Designing a minibinder for a cold-shock domain

How does a helical binder grip a surface where oily rings lie among charged side chains? That is the problem posed by this site on a CSD (cold-shock domain) protein from Chloroflexota. Its strands display several phenylalanines, with lysine, arginine and acidic residues around them. Covering the rings can be favorable, but pulling a charged group away from water has a cost. All structures and binding effects here come from computation, and none has been measured.

Target sequence: MNYRDEYHVCEQCGKKFVFRVEEQRTQAELGFEVNTPSRCPKCRQQSEPEPGLRPGIVKFYDQSKGFGFIIEQSGAEVFFHRTGITGDVDAVTQEHAEVWYELEMTDRGPQAINVMSRV

Starting binder, 68 residues: SKYAELLLRMAEEAEKIDREARYQLMYAYHMYMFLEESPEEILEILEEFAEENPKIEKFVEEFKELLQ

A model of the two together, with the target as the first chain:
């Protein structure tokens, strides 16, 4: 199926924005369902992240130091520590694990928390 | 800064060589950028990685040269 630019209204500022084909394709190539963002790019760049669980895919996990990286729907990579995992650690720490996570802005920067298996 | 730029560049290079090395370099970048670890502390972290992953060794030496 071919993707097309989509026009939506930002839930935060009310201005019209475009959900670009490139972003849609990136989500699909990473293995996500293509989902329309609720806020325009400018509002998304503010320091406060959107609340709630987000879909992600674990790209890497280091057992000895207890850290990993999740690929977000945007294609960006976000750090997480093993203490941020909820539930089955073995399921979450596998490469390509499909997970839910939340973003938390901490004194140590942005991190994924409440990382849990989607399956 | 020159350290952050080097760490990101090395992580991009490592993508094609060794996935573990890439994410070890990204971890070092995270510590530098967000936890404000000194370049000397970052070198210590990288040297610890080199003890278990020989494929990161060339990158650790590049960082060490920049520090000097």
């Amino acid at each position: 199926m071919n993707y097309r630019d989509e026009y939506h209204v930002c839930e935060q500022c009310g201005k019209k924005f475009v959900f670009r084909v490139e972003e849609q394709r990136t989500q699909a190539e990473l293995g996500f369902e293509v989902n329309t963002p609720s806020r325009c790019p400018k509002c998304r760049q503010q320091s406060e992240p959107e609340p709630g669980l987000r879909p992600g895919i674990v790209k890497f996990y280091d057992q000895s130091k207890g850290f990993g990286f999740i690929i977000e729907q945007s294609g960006a990579e976000v750090f997480f520590h093993r203490t941020g995992i909820t539930g089955d650690v073995d399921a979450v720490t596998q490469e390509h694990a499909e997970v839910w996570y939340e973003l938390e802005m901490t004194d140590r920067g942005p991190q994924a928390i409440n990382v849990m298996s989607r399956v | 800064s020159k350290y952050a730029e080097l760490l990101l560049r090395m992580a991009e290079e490592a993508e094609k060589i060794d996935r573990e090395a890439r994410y070890q370099l990204m971890y070092a970048y995270h510590m530098y950028m967000f936890l404000e670890e000194s370049p000397e502390e970052i070198l210590e972290i990288l040297e610890e990685f080199a003890e278990e992953n020989p494929k990161i060794e060339k990158f650790v030496e590049e960082f060490k040269e920049l520090l000097q």

The binder initially meets the target mainly through helix 2, with one contact from helix 3. Each candidate is made from the working design, the best so far, and compared with it. Replacements always refer to the binder.

Would a candidate with E20D and F34Y bind less well than the starting design? Prediction: no, about as well. Both replacements are in helix 2. The shorter D20 still rests on target F60 and no longer sits close to the like charge of target D62. Y34 lies against R108 and G109 of the target, where F34 lay against G109 and P110. These small exchanges bring no net benefit, and the starting design stays.

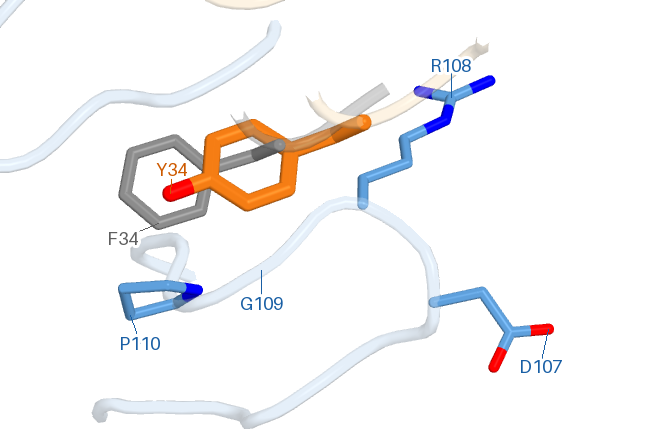
F34Y beside target D107, R108, G109 and P110, with the old side chain gray, the new one orange and target residues blue. These views use one predicted model apiece and draw its polar contacts as dashes; the discussion ignores those that don't recur across predictions.

What would you expect from Y27G together with L35M? Prediction: stronger binding, probably. In helix 2, Y27 packed against target F67 and F79, whereas glycine only grazes the rings. M35 meets target H81 in place of the R108 that L35 touched. The binder shifts: its H30 reaches target F69, its M31 reaches target F67, and its M33 forms a backbone hydrogen bond with target R108. Removing a bulky ring may let the helix settle differently, though neither replacement can be credited alone. Both enter the working design.

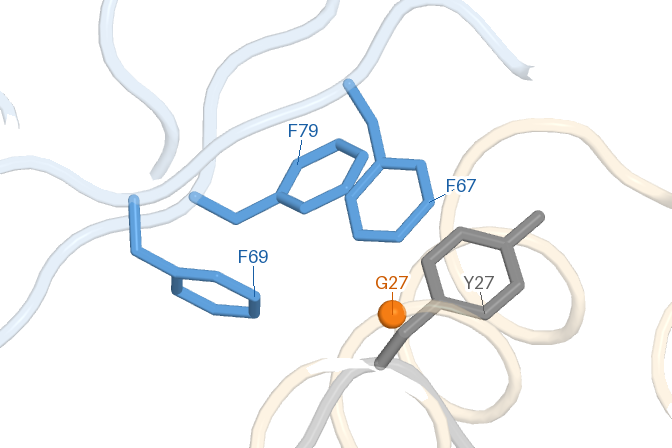
Y27G with target F67, F69 and F79.

For binding, is Q24E an upgrade or a downgrade? Prediction: neither, a sideways move. Q24 in helix 2 only brushes target F60, and glutamate brushes F60 and F67. So peripheral a side chain can apparently take on a charge at little cost. Q24 stays.

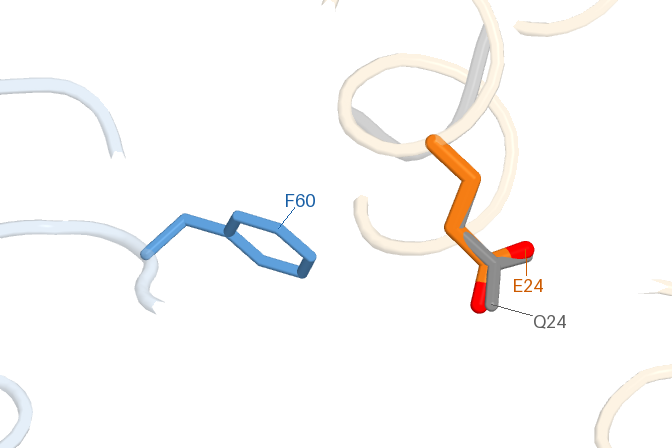
Q24E with target F60.

Would E48L weaken binding? Prediction: yes, it would. E48 in helix 3 lies along target K65 and forms a salt bridge with it. Leucine cannot pair with the charge and hardly reaches the lysine. Losing both interactions is the likely cost, and E48 is retained.

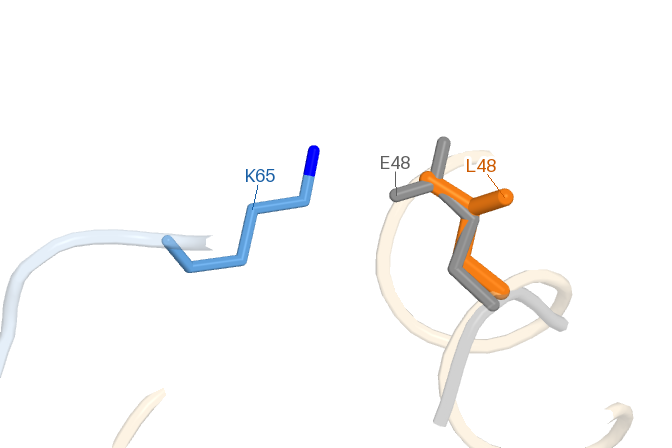
E48L with target K65.

What should happen with R19Y and E48Y together? Prediction: roughly unchanged binding. R19 in helix 2 makes only glancing contact with target K59 in this design, and Y19 finds no steady partner. Y48 gives up the salt bridge, but packs against target K65 and S64 and hydrogen-bonds to the serine. Those contacts, which leucine lacked, may make up the loss. Neither replacement is kept.

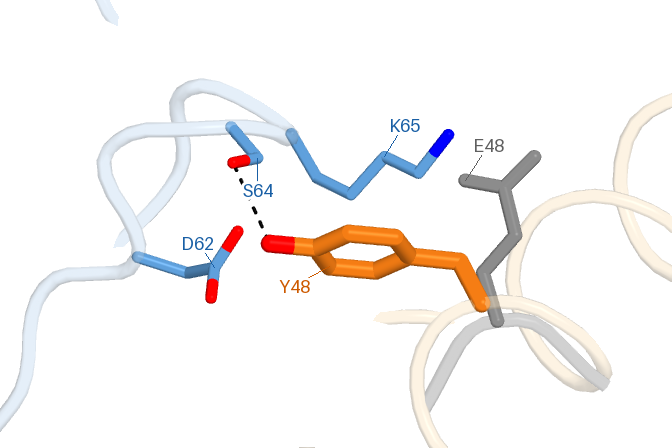
E48Y with target D62, S64 and K65.

Is E20R with Y32F a step up or a step down? Prediction: neither. Position 20 skims target F60 with either charge. Y32, also in helix 2, has only a faint contact with target R108, which fades with phenylalanine. Little changes at the interface, and the working design stands.

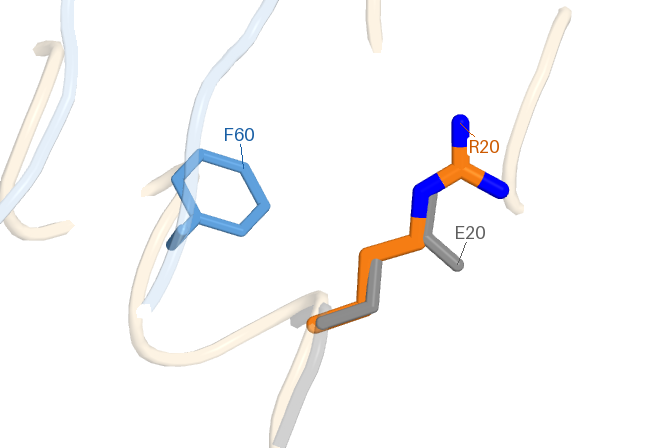
E20R with target F60.

Would the Y23N candidate bind less well? Prediction: yes, less well. Y23 in helix 2 packs against target F60, F69 and E77, and hydrogen-bonds to E77. Asparagine keeps only the F60 contact, while binder R22 ends up near the like charge of target K59. Tyrosine seems to suit this spot because it offers a ring to the phenylalanines and a hydroxyl to the acid. It stays.

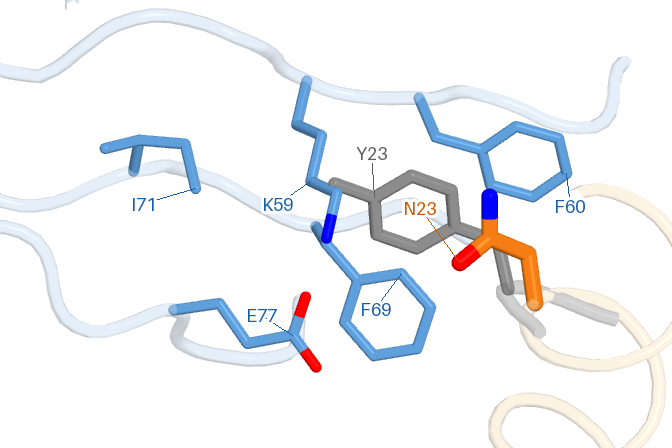
Y23N with target K59, F60, F69, I71 and E77.

What would you expect from E20P? Prediction: weaker binding, likely. Only a light touch on target F60 is lost locally, but binder E48 also stops packing on target K65, which binder M31 now meets. Proline lacks the backbone NH used in helical hydrogen bonding, so it may distort helix 2 and disturb the wider fit. The candidate is set aside.

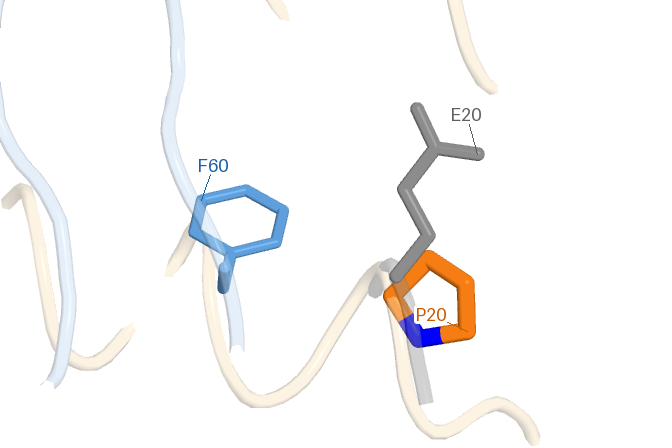
E20P with target F60.

Is M31K with M33E an upgrade or a downgrade? Prediction: a large downgrade. In helix 2, M31 rested on target F67, and M33 packed against target R108 alongside its backbone hydrogen bond. The candidate cannot be placed on the target with confidence, so its contacts are unknown. Putting charges where nonpolar side chains packed is a plausible cause, but either replacement or both could be responsible. The methionines remain.

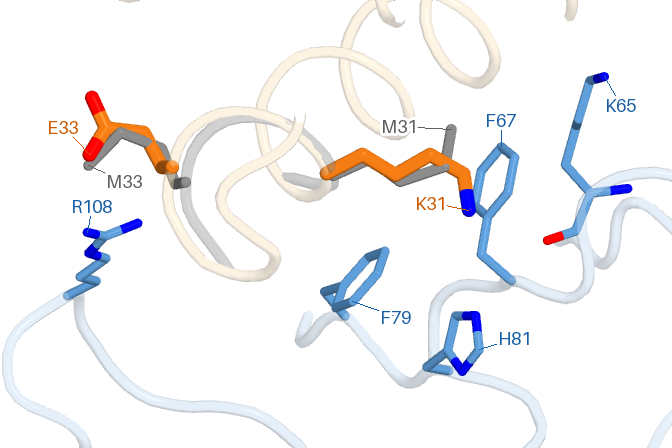
M31K and M33E, laid onto the earlier design's pose, with target K65, F67, F79, H81 and R108.

Would E52Y make the binder hold less well? Prediction: no, about as well. E52 in helix 3 sits near target D62, another negative charge, and tyrosine turns this into a hydrogen bond. That looks favorable, yet the new contact yields no clear gain, perhaps because water already screens the two acids. E52 stays.

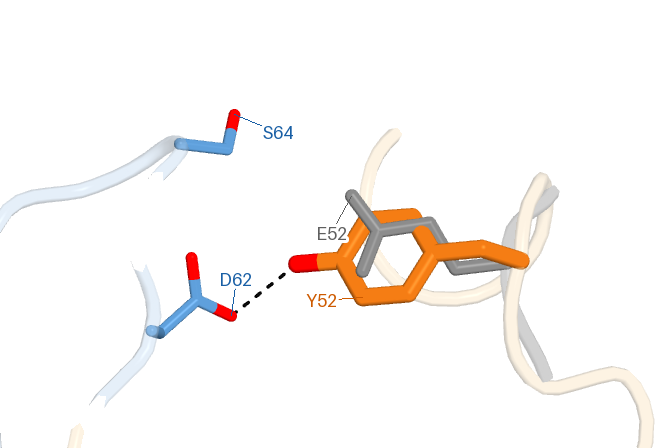
E52Y with target D62 and S64.

What would you expect if F34L were applied? Prediction: stronger binding, probably. F34 in helix 2 packs against target F79, R108 and G109. Leucine keeps the first two and reaches Q111 in place of G109, while binder M31 moves from target F67 to H81. A smaller nonpolar side chain may fit between strand and loop more easily than the ring of phenylalanine or tyrosine. L34 joins the working design.

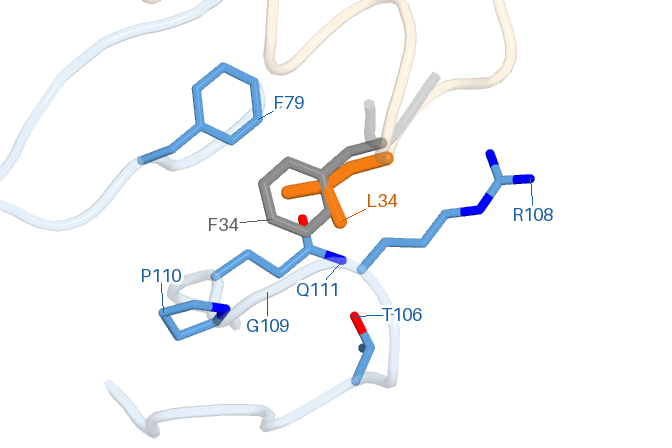
F34L with target F79, T106, R108, G109, P110 and Q111.

Does H30S with I45V improve binding or impair it? Prediction: neither, a sideways move. Serine in helix 2 keeps histidine's contact with target F79 but loses F69, and V45 in helix 3 touches target K65 as isoleucine did. Binder M31 trades target H81 for F67 and F79, binder Y32 gains a backbone hydrogen bond with target R108, and binder L34 leaves target Q111. Gains and losses appear to cancel, and the pair is not adopted.

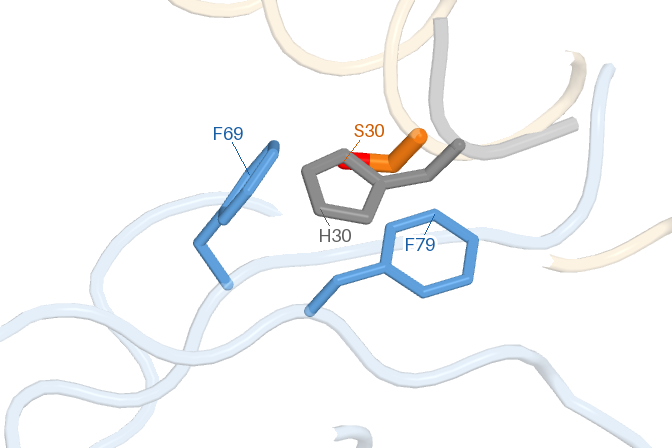
H30S with target F69 and F79.

Would Y23R bind less well than the working design? Prediction: yes, far less well. Arginine still touches target F60 and F69 and forms a salt bridge with E77, though it no longer packs against that residue. Binder M31 gains target F67 and F79, but binder R19 loses a salt bridge with target E95. These changes do not fully explain so large a drop. Together with Y23N, they suggest that the aromatic ring itself matters, and Y23 is retained.

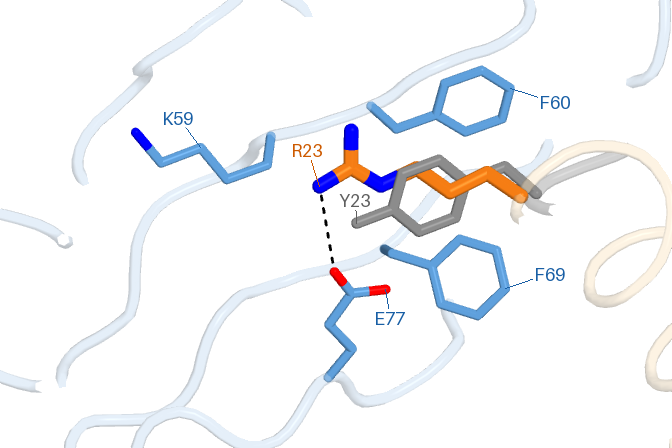
Y23R with target K59, F60, F69 and E77.

What should H30Y do to binding? Prediction: leave it roughly unchanged. Tyrosine packs against target F69 and F79, just as histidine does. The larger ring finds no new partner and seems to add nothing, so it is not carried forward.

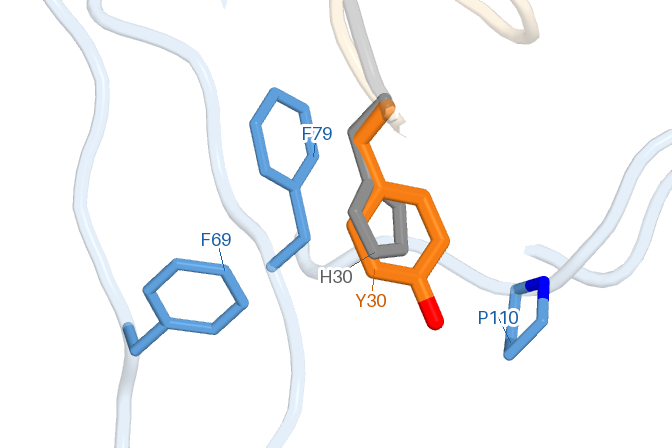
H30Y with target F69, F79 and P110.

Is H30N an upgrade or a downgrade? Prediction: an upgrade. Asparagine keeps target F79 and lets go of F69. Binder M31 gains target F67 and F79, and binder Y32 forms a backbone hydrogen bond with target R108. A compact residue may give its neighbors room to settle. However, H30S with I45V made the same gains without improving, so size cannot be the whole explanation; that candidate also lost contacts with target H81 and Q111, which this one does not. N30 enters the working design.

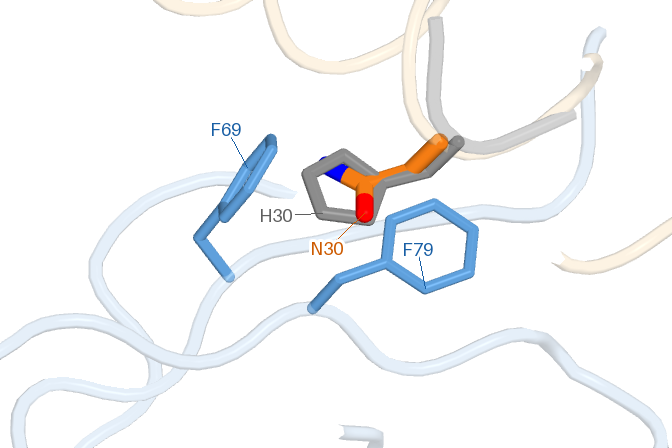
H30N with target F69 and F79.

Would F49M weaken binding? Prediction: no, it would bind about as well. Methionine in helix 3 packs against target K65 and F67, as phenylalanine does. Nonpolar bulk seems sufficient here, with or without a ring. F49 stays.

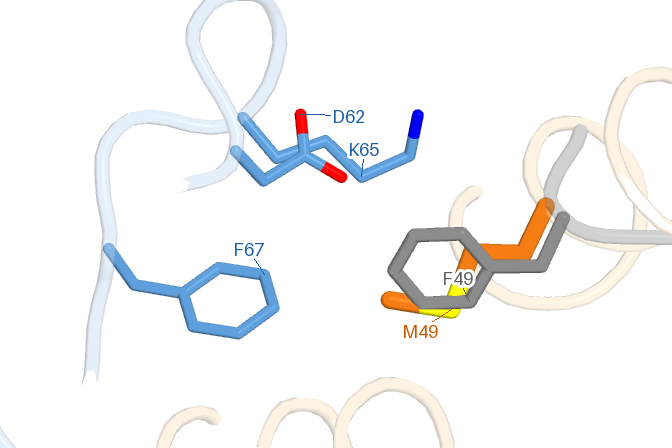
F49M with target D62, K65 and F67.

What would you expect from E20R alone in the current working design? Prediction: much weaker binding, likely. E20 now has no lasting contact with the target, yet the arginine candidate has no reliable modelled placement. The contacts do not explain this. The same replacement was tolerated earlier, alongside Y32F and before F34L and H30N, so its effect may depend on the surrounding sequence. E20 remains.

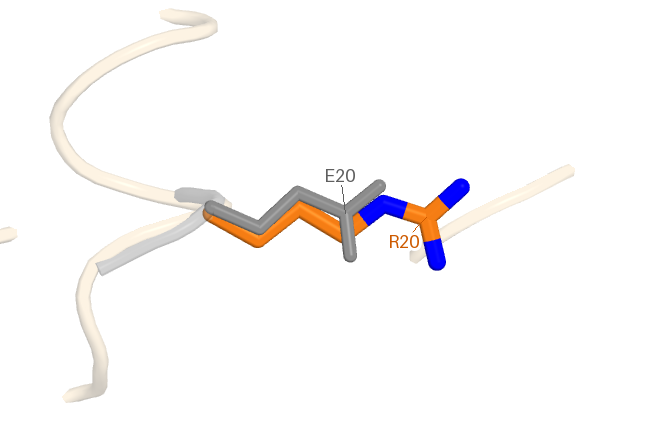
E20R, laid onto the earlier design's pose, with no target residue close enough to draw.

Is E65R a step up or a step down for binding? Prediction: neither. Binder position 65 is in helix 4 and makes no steady target contact with either side chain, which probably explains why reversing its charge matters so little. The working design is unchanged.

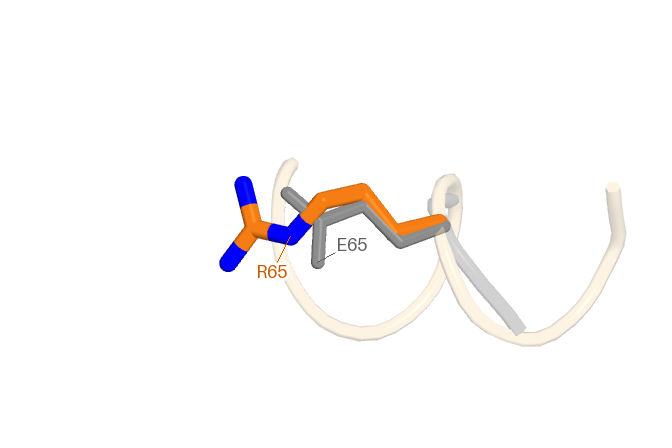
E65R, with no target residue close enough to draw.

The best design overall carries Y27G, H30N, F34L and L35M. It is predicted to bind far better than the starting design, with a confidently modelled interface.

Final binder: SKYAELLLRMAEEAEKIDREARYQLMGAYNMYMLMEESPEEILEILEEFAEENPKIEKFVEEFKELLQ

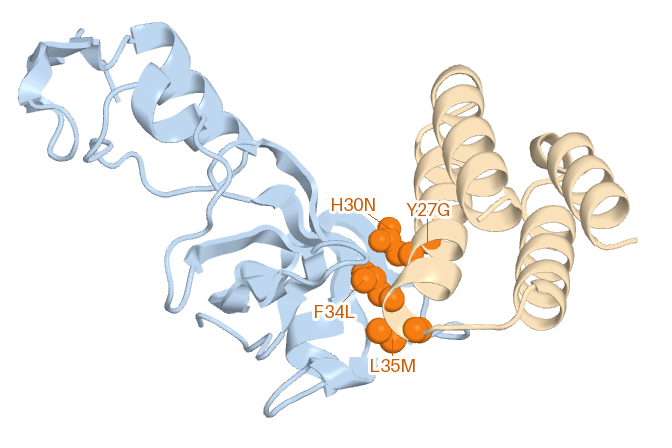
The whole final complex, with the target pale blue, the binder pale orange and side chains that differ from the start shown as orange spheres.

What does this target want from a binder? The predictions favor a helix laid across its phenylalanines, with tyrosine at binder position 23 to cover target F60 and F69 and hydrogen-bond to E77. Binder M26, M31 and M35 supply flexible nonpolar packing across target F69, F67, F79 and H81. Asparagine at 30 and leucine at 34 are preferred to the rings tried there, and glycine at 27 is favored in combination with M35. Binder Y32 and M33 hold target R108 through backbone hydrogen bonds.

Around this patch, the favored design pairs binder R19 with target E95, binder R22 with target E77, and binder E48 with target K65. Nonpolar side chains at binder positions 45 and 49 also pack against that lysine.

The predictions argue against asparagine or arginine at binder position 23, leucine at 48, the combination of lysine at 31 with glutamate at 33, and proline at 20. Arginine at 20 is also disfavored in the final sequence. An added hydrogen bond or salt bridge does not by itself ensure better predicted binding, and the fit of the whole helix appears to count for more.